# Designing a Minibinder for the Mixed Surface of a Cupin-Fold Protein

A surface that mixes greasy and charged residues poses an awkward problem. A binder has to cover the greasy patches, put opposite charges near the charged side chains, and leave few polar groups without a partner. The target here, a cupin-fold metalloprotein of the WbuC family from a Poribacteria bacterium, has such a site: phenylalanines sit close to lysine, arginine, histidine and glutamate. Every structure and outcome below was computed, and none has been tested in the laboratory.

Target sequence: MKNIESINLEVYVTREKICNISRAEIDFLKGKVNQTERKRIRLCTHKHLEDKLHEMFIVLSKETYIRPHKHVNRIESLHVIEGKARAVFFDEIGNIVQVVPLGDLNSESQFYCRIDEAIYHTILVDSEYFVFHESVEGPFCKSNTIFSSWSPDESDCMSTQEYICNLSRAVHLLK

Starting binder, 63 residues: MKLSEEEANELAYLFGFEFDENGEISKKQLIRFLSGEYDYEKFNPKHMSPKVARLIKSLLKER

The binder's helix 1 lies along the target's Phe140 and Lys142. Its helix 2 and the loops at either end reach the target's Glu5 to Glu10 stretch, Arg38 and Asp153. Each round below changed two binder residues in the baseline, the best design so far.

## Helix 1 beside Phe140 and Lys142

The first round combined N9F on helix 1 with F33H on helix 2. The pair was predicted to impair binding severely. In the baseline, Asn9 touched the target's Phe140 and its side chain hydrogen-bonded to the backbone of Phe140 and Lys142, while Phe33 lay against Arg38. The variant's pose was too uncertain to read new contacts. Phenylalanine cannot make Asn9's hydrogen bonds, which may be part of the cause, but F33H could also have contributed.

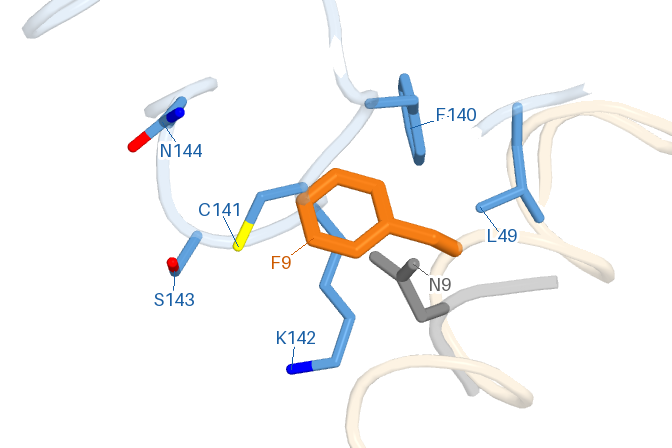
Close-up of N9F laid onto the earlier design's pose, with the old side chain in gray, the new one in orange and target residues including Phe140 and Lys142 in blue. Dashes in these pictures mark polar contacts in a single prediction; a bond that most other predictions lack is treated as absent in the text.

Round two paired E10I, on helix 1, with E18S, in the loop that follows it. It scored below the baseline. Glu10 had rested on the target's Leu49; Glu18 had formed a salt bridge with Arg67 and touched Phe147, with the like-charged Asp153 close by. Again the model gave no trustworthy pose. Serine is probably too small to replace Glu18's contacts, though the share owed to E10I is unknown.

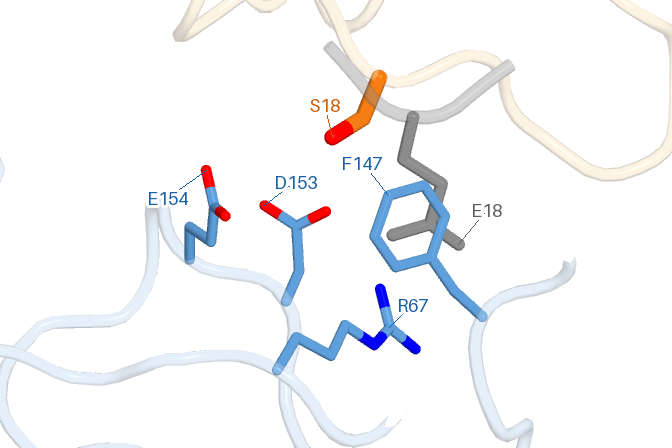
Close-up of E18S near the target's Arg67, Phe147, Asp153 and Glu154.

## Helix 2 and the neighboring loops

Next came Q29R/R32Q, both on helix 2, and predicted binding stayed about level. Gln29 had hydrogen-bonded to the target's Asp153; Arg29 formed salt bridges with Asp153 and Glu154 and still touched Ser155. Meanwhile Arg32 gave up its salt bridge with Glu37, and Gln32 found no lasting partner. The gain and loss of charge pairs may have roughly cancelled. The baseline kept Gln29 and Arg32.

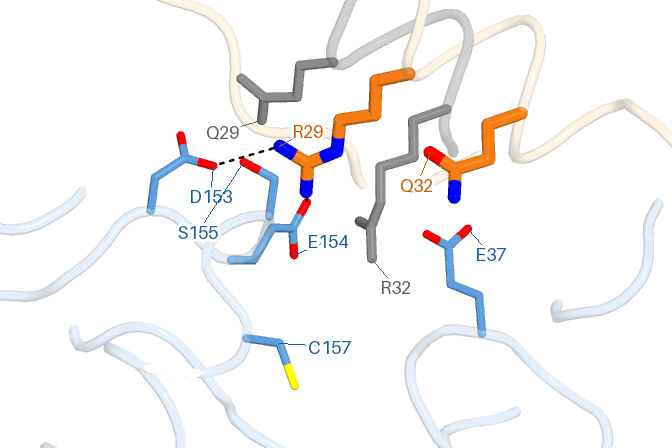
Close-up of Q29R and R32Q with the target's Glu37, Asp153, Glu154 and Ser155.

The fourth round joined E18D to H47E, a change in the binder's C-terminal loop. The calculation disfavored it. Asp18 kept the salt bridge with Arg67 and the contact with Phe147, but now had both Asp153 and Glu154 nearby as like charges. His47 had hydrogen-bonded to the target's Glu5; Glu47 lost that bond and paired with Arg15 instead. The lost hydrogen bond may have hurt, but the two mutations cannot be separated.

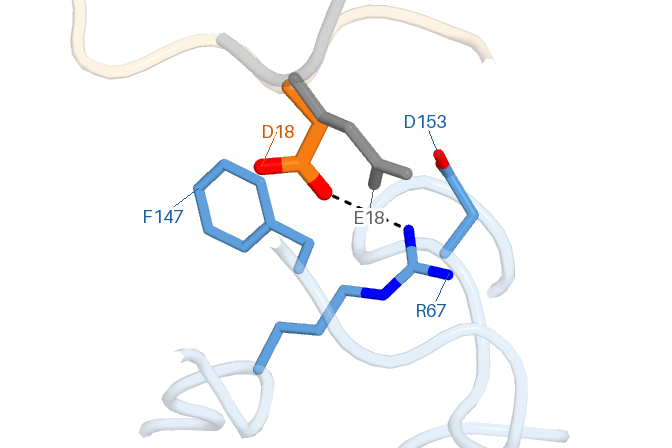
Close-up of E18D with the target's Arg67, Phe147 and Asp153.

E18Y/G23N changed two loop positions and was predicted to improve binding, so it became the new baseline. Tyr18 exchanged the salt bridge with Arg67 for contacts with the target's Phe140, Lys142, Thr145 and Phe147. Asn23 hydrogen-bonded to Lys142, which Gly23 had only approached. An aromatic ring suits a patch with two phenylalanines, a likely reason for the gain, though Asn23 may share the credit.

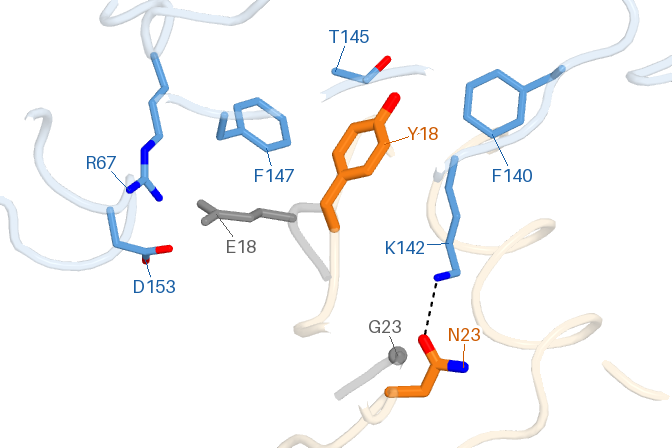
Close-up of E18Y and G23N around the target's Phe140, Lys142, Thr145 and Phe147.

## The Glu5 to Glu10 stretch and the end of helix 2

Round six made E37Y at the end of helix 2 and K46A in the C-terminal loop. The result was nearly indistinguishable from the baseline, which stayed as it was. Glu37 had sat near the like-charged Glu10 of the target; Tyr37 touched Asn8 and Glu10 and hydrogen-bonded to Glu10 and Arg38, but a backbone pairing with Leu9 disappeared. Ala46 could not keep Lys46's salt bridge with the target's Glu5. Those gains and losses may have offset each other.

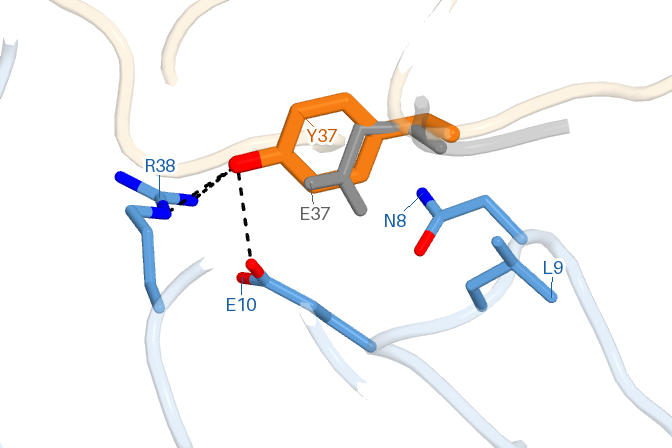
Close-up of E37Y with the target's Asn8, Leu9, Glu10 and Arg38.

On helix 1, A8R/N9D was predicted to destabilize the complex strongly. Ala8 had nestled against the target's Lys142, and Asn9 had touched Phe140 and Lys142 while hydrogen-bonding to their backbone. No reliable new contacts could be read. Arg8 would put a second positive charge near Lys142, a plausible source of repulsion, but N9D came with it.

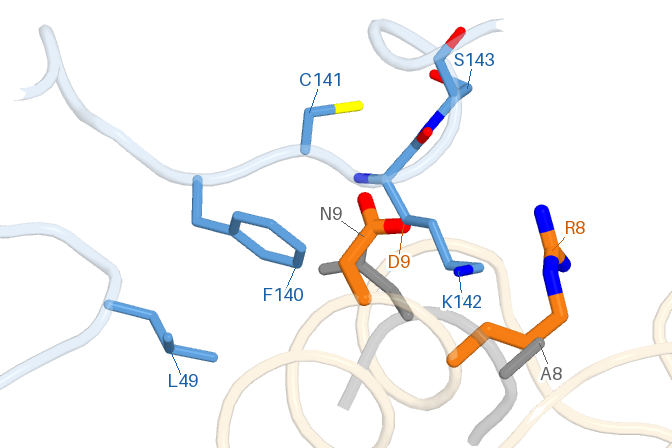
Close-up of A8R and N9D beside the target's Phe140 and Lys142.

E37Y returned in round eight, this time with F15K on helix 1. Predicted binding was again about the same, and neither mutation was carried forward. Tyr37 made the same side-chain contacts as before and kept the backbone pairing with Leu9. Lys15 kept its backbone hydrogen bond to Arg38 but lost Phe15's contact with the target's Asn8. Backbone bonds from Leu14 and Gly16 also vanished, perhaps balancing what Tyr37 added.

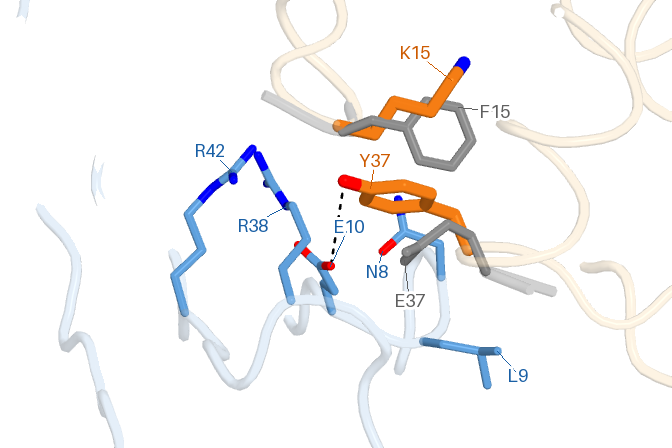
Close-up of F15K and E37Y with the target's Asn8, Glu10, Arg38 and Arg42.

The ninth round, E5K/Y38R, was predicted to impair binding. On helix 1, Glu5 had formed a salt bridge with the target's Lys142; Lys5 made no steady contact. Tyr38, in the loop after helix 2, had touched Asn8, and Arg38 of the binder reached nothing either. Placing lysine opposite lysine is an unfavorable charge match and may explain some of the loss.

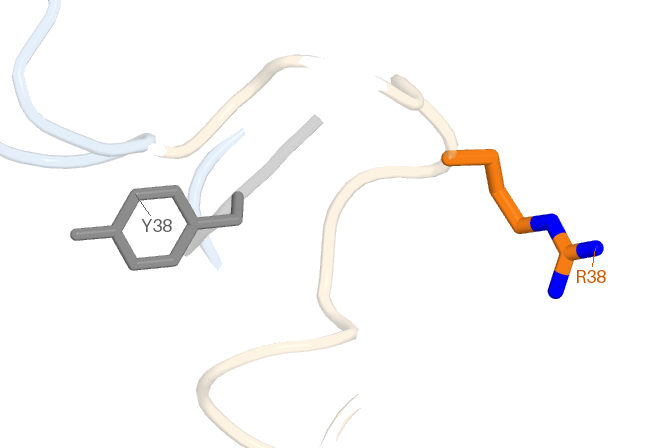
Close-up of Y38R, with the old binder laid onto the new pose and no target residue close enough to be drawn.

## Charge pairs, Tyr13 and the turn after helix 1

Round ten combined E5R with Y13F, both on helix 1, and scored far below the baseline. Tyr13 had lain against the target's His46, Leu49 and Phe140, and its backbone hydrogen-bonded to Arg42. The new pose was too uncertain to interpret. Arg5 would reverse the charge facing Lys142, a probable problem; whether removing Tyr13's hydroxyl mattered as well cannot be told.

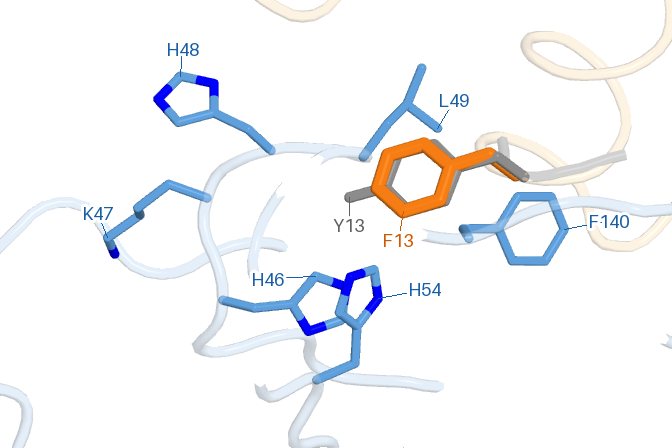
Close-up of Y13F near the target's His46, Leu49, His54 and Phe140.

E5R appeared again in the next round, now with K46E. The calculation strongly disfavored the pair. In the baseline, the binder's Glu5 matched the target's Lys142, and the binder's Lys46 matched the target's Glu5. Both mutations reversed a charge, so each salt bridge would become a like-charge pair. That is a likely explanation, although the model placed the variant too uncertainly to confirm it.

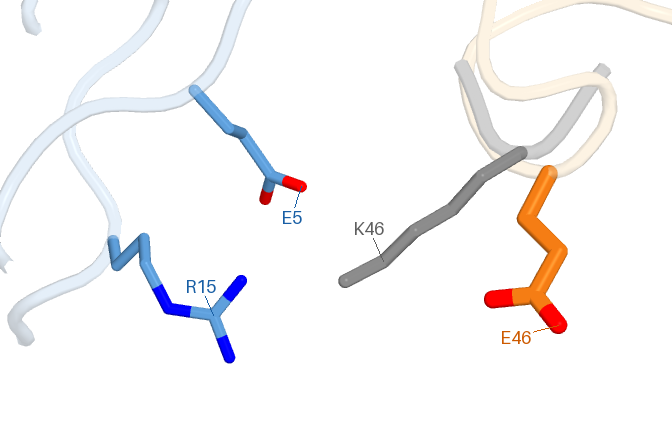
Close-up of K46E laid onto the earlier design's pose, near the target's Glu5 and Arg15.

G16D, in the turn after helix 1, was then tried with E37M. The pair was predicted to improve binding by a large margin and became the new baseline. Asp16 added a salt bridge with the target's Arg40 and kept a backbone hydrogen bond to Arg38. Met37 touched Asn8 and Glu10 without Glu37's like charge, and kept the backbone pairing with Leu9. Because E37Y had also removed that charge without a gain, the new salt bridge may have mattered more, but no variant separates the two.

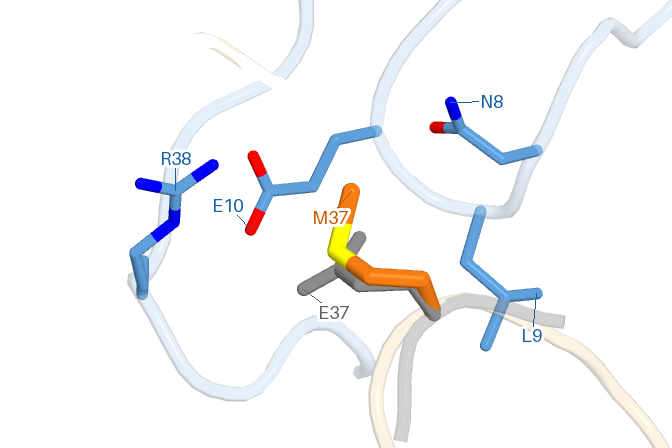
Close-up of E37M with the target's Asn8, Leu9, Glu10 and Arg38.

## Helix 1 revisited, with the His47 and helix 2 contacts

N9Q/Y38D was predicted to weaken binding greatly. Gln9 still touched the target's Phe140 and hydrogen-bonded to the backbone of Phe140 and Lys142. Asp38, however, lost Tyr38's contact with Asn8, and Tyr18 let go of Phe140 and Lys142. The weaker aromatic packing may have contributed, but it hardly accounts for so large a drop.

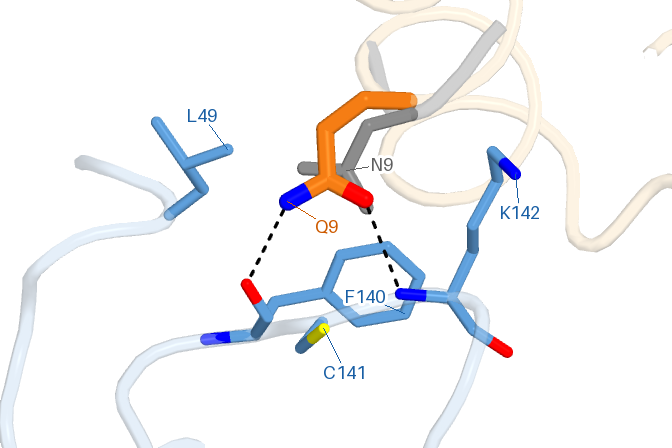
Close-up of N9Q with the target's Leu49, Phe140 and Lys142.

N9Q came back beside A12Q, also on helix 1, and the complex was predicted to be strongly destabilized. Gln9 kept its hydrogen bond to the backbone of Lys142, and Gln12 still touched Phe140 and Lys142, as Ala12 had. Tyr18 again lost those two target residues. Gln12 is bulkier than alanine and may have crowded the helix, but the contacts alone do not settle it.

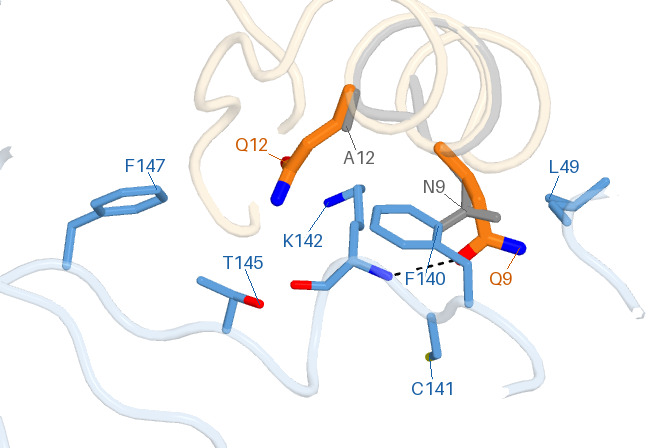
Close-up of N9Q and A12Q with the target's Phe140, Lys142 and Phe147.

N9V/F15W, another helix 1 pair, fell far below the baseline. Valine's side chain cannot make Asn9's hydrogen bond to the backbone of Lys142. Yet Gln9 had kept that bond in variants that also did badly, so its loss is at most part of the story. The pose was unreliable, and the effect of the larger Trp15 near Asn8 stays unknown.

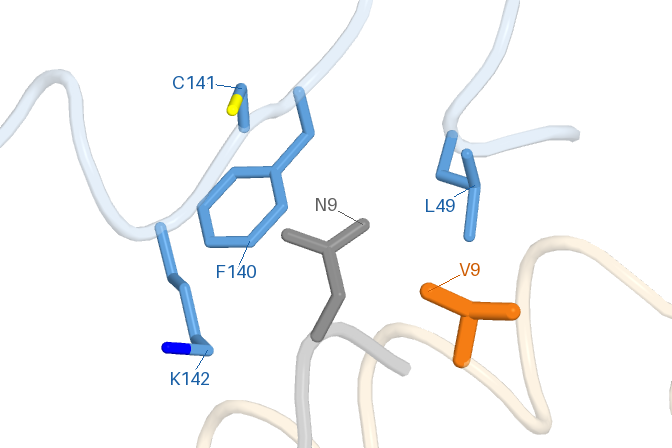
Close-up of N9V laid onto the earlier design's pose, near the target's Leu49, Phe140 and Lys142.

D16H/H47V was predicted to impair binding severely. Asp16 had paired with the target's Arg40, while His47 had hydrogen-bonded to Glu5 and touched Ile7 and Val13. Histidine lacks aspartate's negative charge, and valine's side chain cannot hydrogen-bond, so both polar links were probably lost. No dependable pose was available to check this.

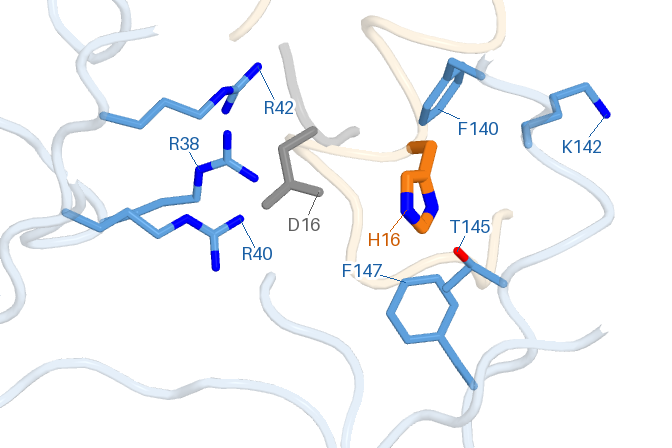
Close-up of D16H laid onto the earlier design's pose, with the target's Arg38, Arg40 and Arg42.

The last round, R32Y/F33Y on helix 2, was also strongly disfavored by the calculation. Tyr32 lost Arg32's salt bridge with Glu37. Tyr33 left Arg38 and instead hydrogen-bonded to Asp153 and the backbone of Ser155. Elsewhere, Tyr18 lost Phe140 and Lys142, and Tyr13 lost His54. This loss of aromatic contact probably outweighed the new hydrogen bonds.

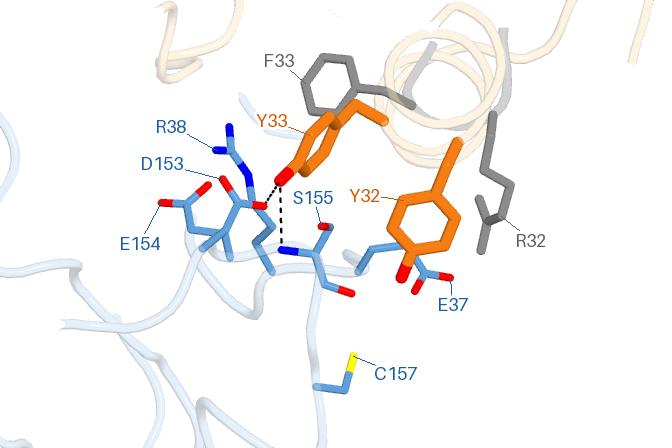
Close-up of R32Y and F33Y with the target's Glu37, Arg38, Asp153 and Ser155.

The best design overall was therefore the baseline carrying E18Y/G23N and G16D/E37M, predicted to bind far better than the starting binder.

Final binder: MKLSEEEANELAYLFDFYFDENNEISKKQLIRFLSGMYDYEKFNPKHMSPKVARLIKSLLKER

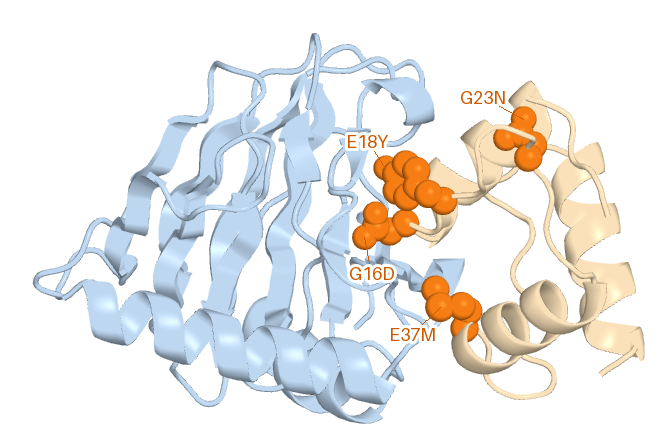
The whole final complex, with the target in pale blue, the binder in pale orange and the side chains that differ from the start shown as orange spheres.

## What this target wants from a binder

The predictions favor a negative side chain at binder position 5, facing the target's Lys142: every variant with lysine or arginine there did worse, though always with a second mutation. They also favor aspartate at position 16, near Arg40, and an aromatic ring at position 18, against Phe140 and Phe147. Serine and aspartate at 18 both appeared in weaker designs. Asn23 and Met37 arrived in the improved pairs, so their own value is unproven.

Asn9 is best left alone. Phenylalanine, aspartate, glutamine and valine all appeared there in much weaker designs, but never by themselves. Keeping Tyr13, Tyr38 and His47 is the cautious choice for the same reason, as is keeping small alanines at positions 8 and 12.

Some positions look more tolerant. Gln32, Lys15 and Ala46 each appeared in a pair that held level, although a partner may have hidden a cost. The main things to avoid are positive charge facing Lys142, negative charge facing Glu5, and changes that pull Tyr18 away from its greasy patch.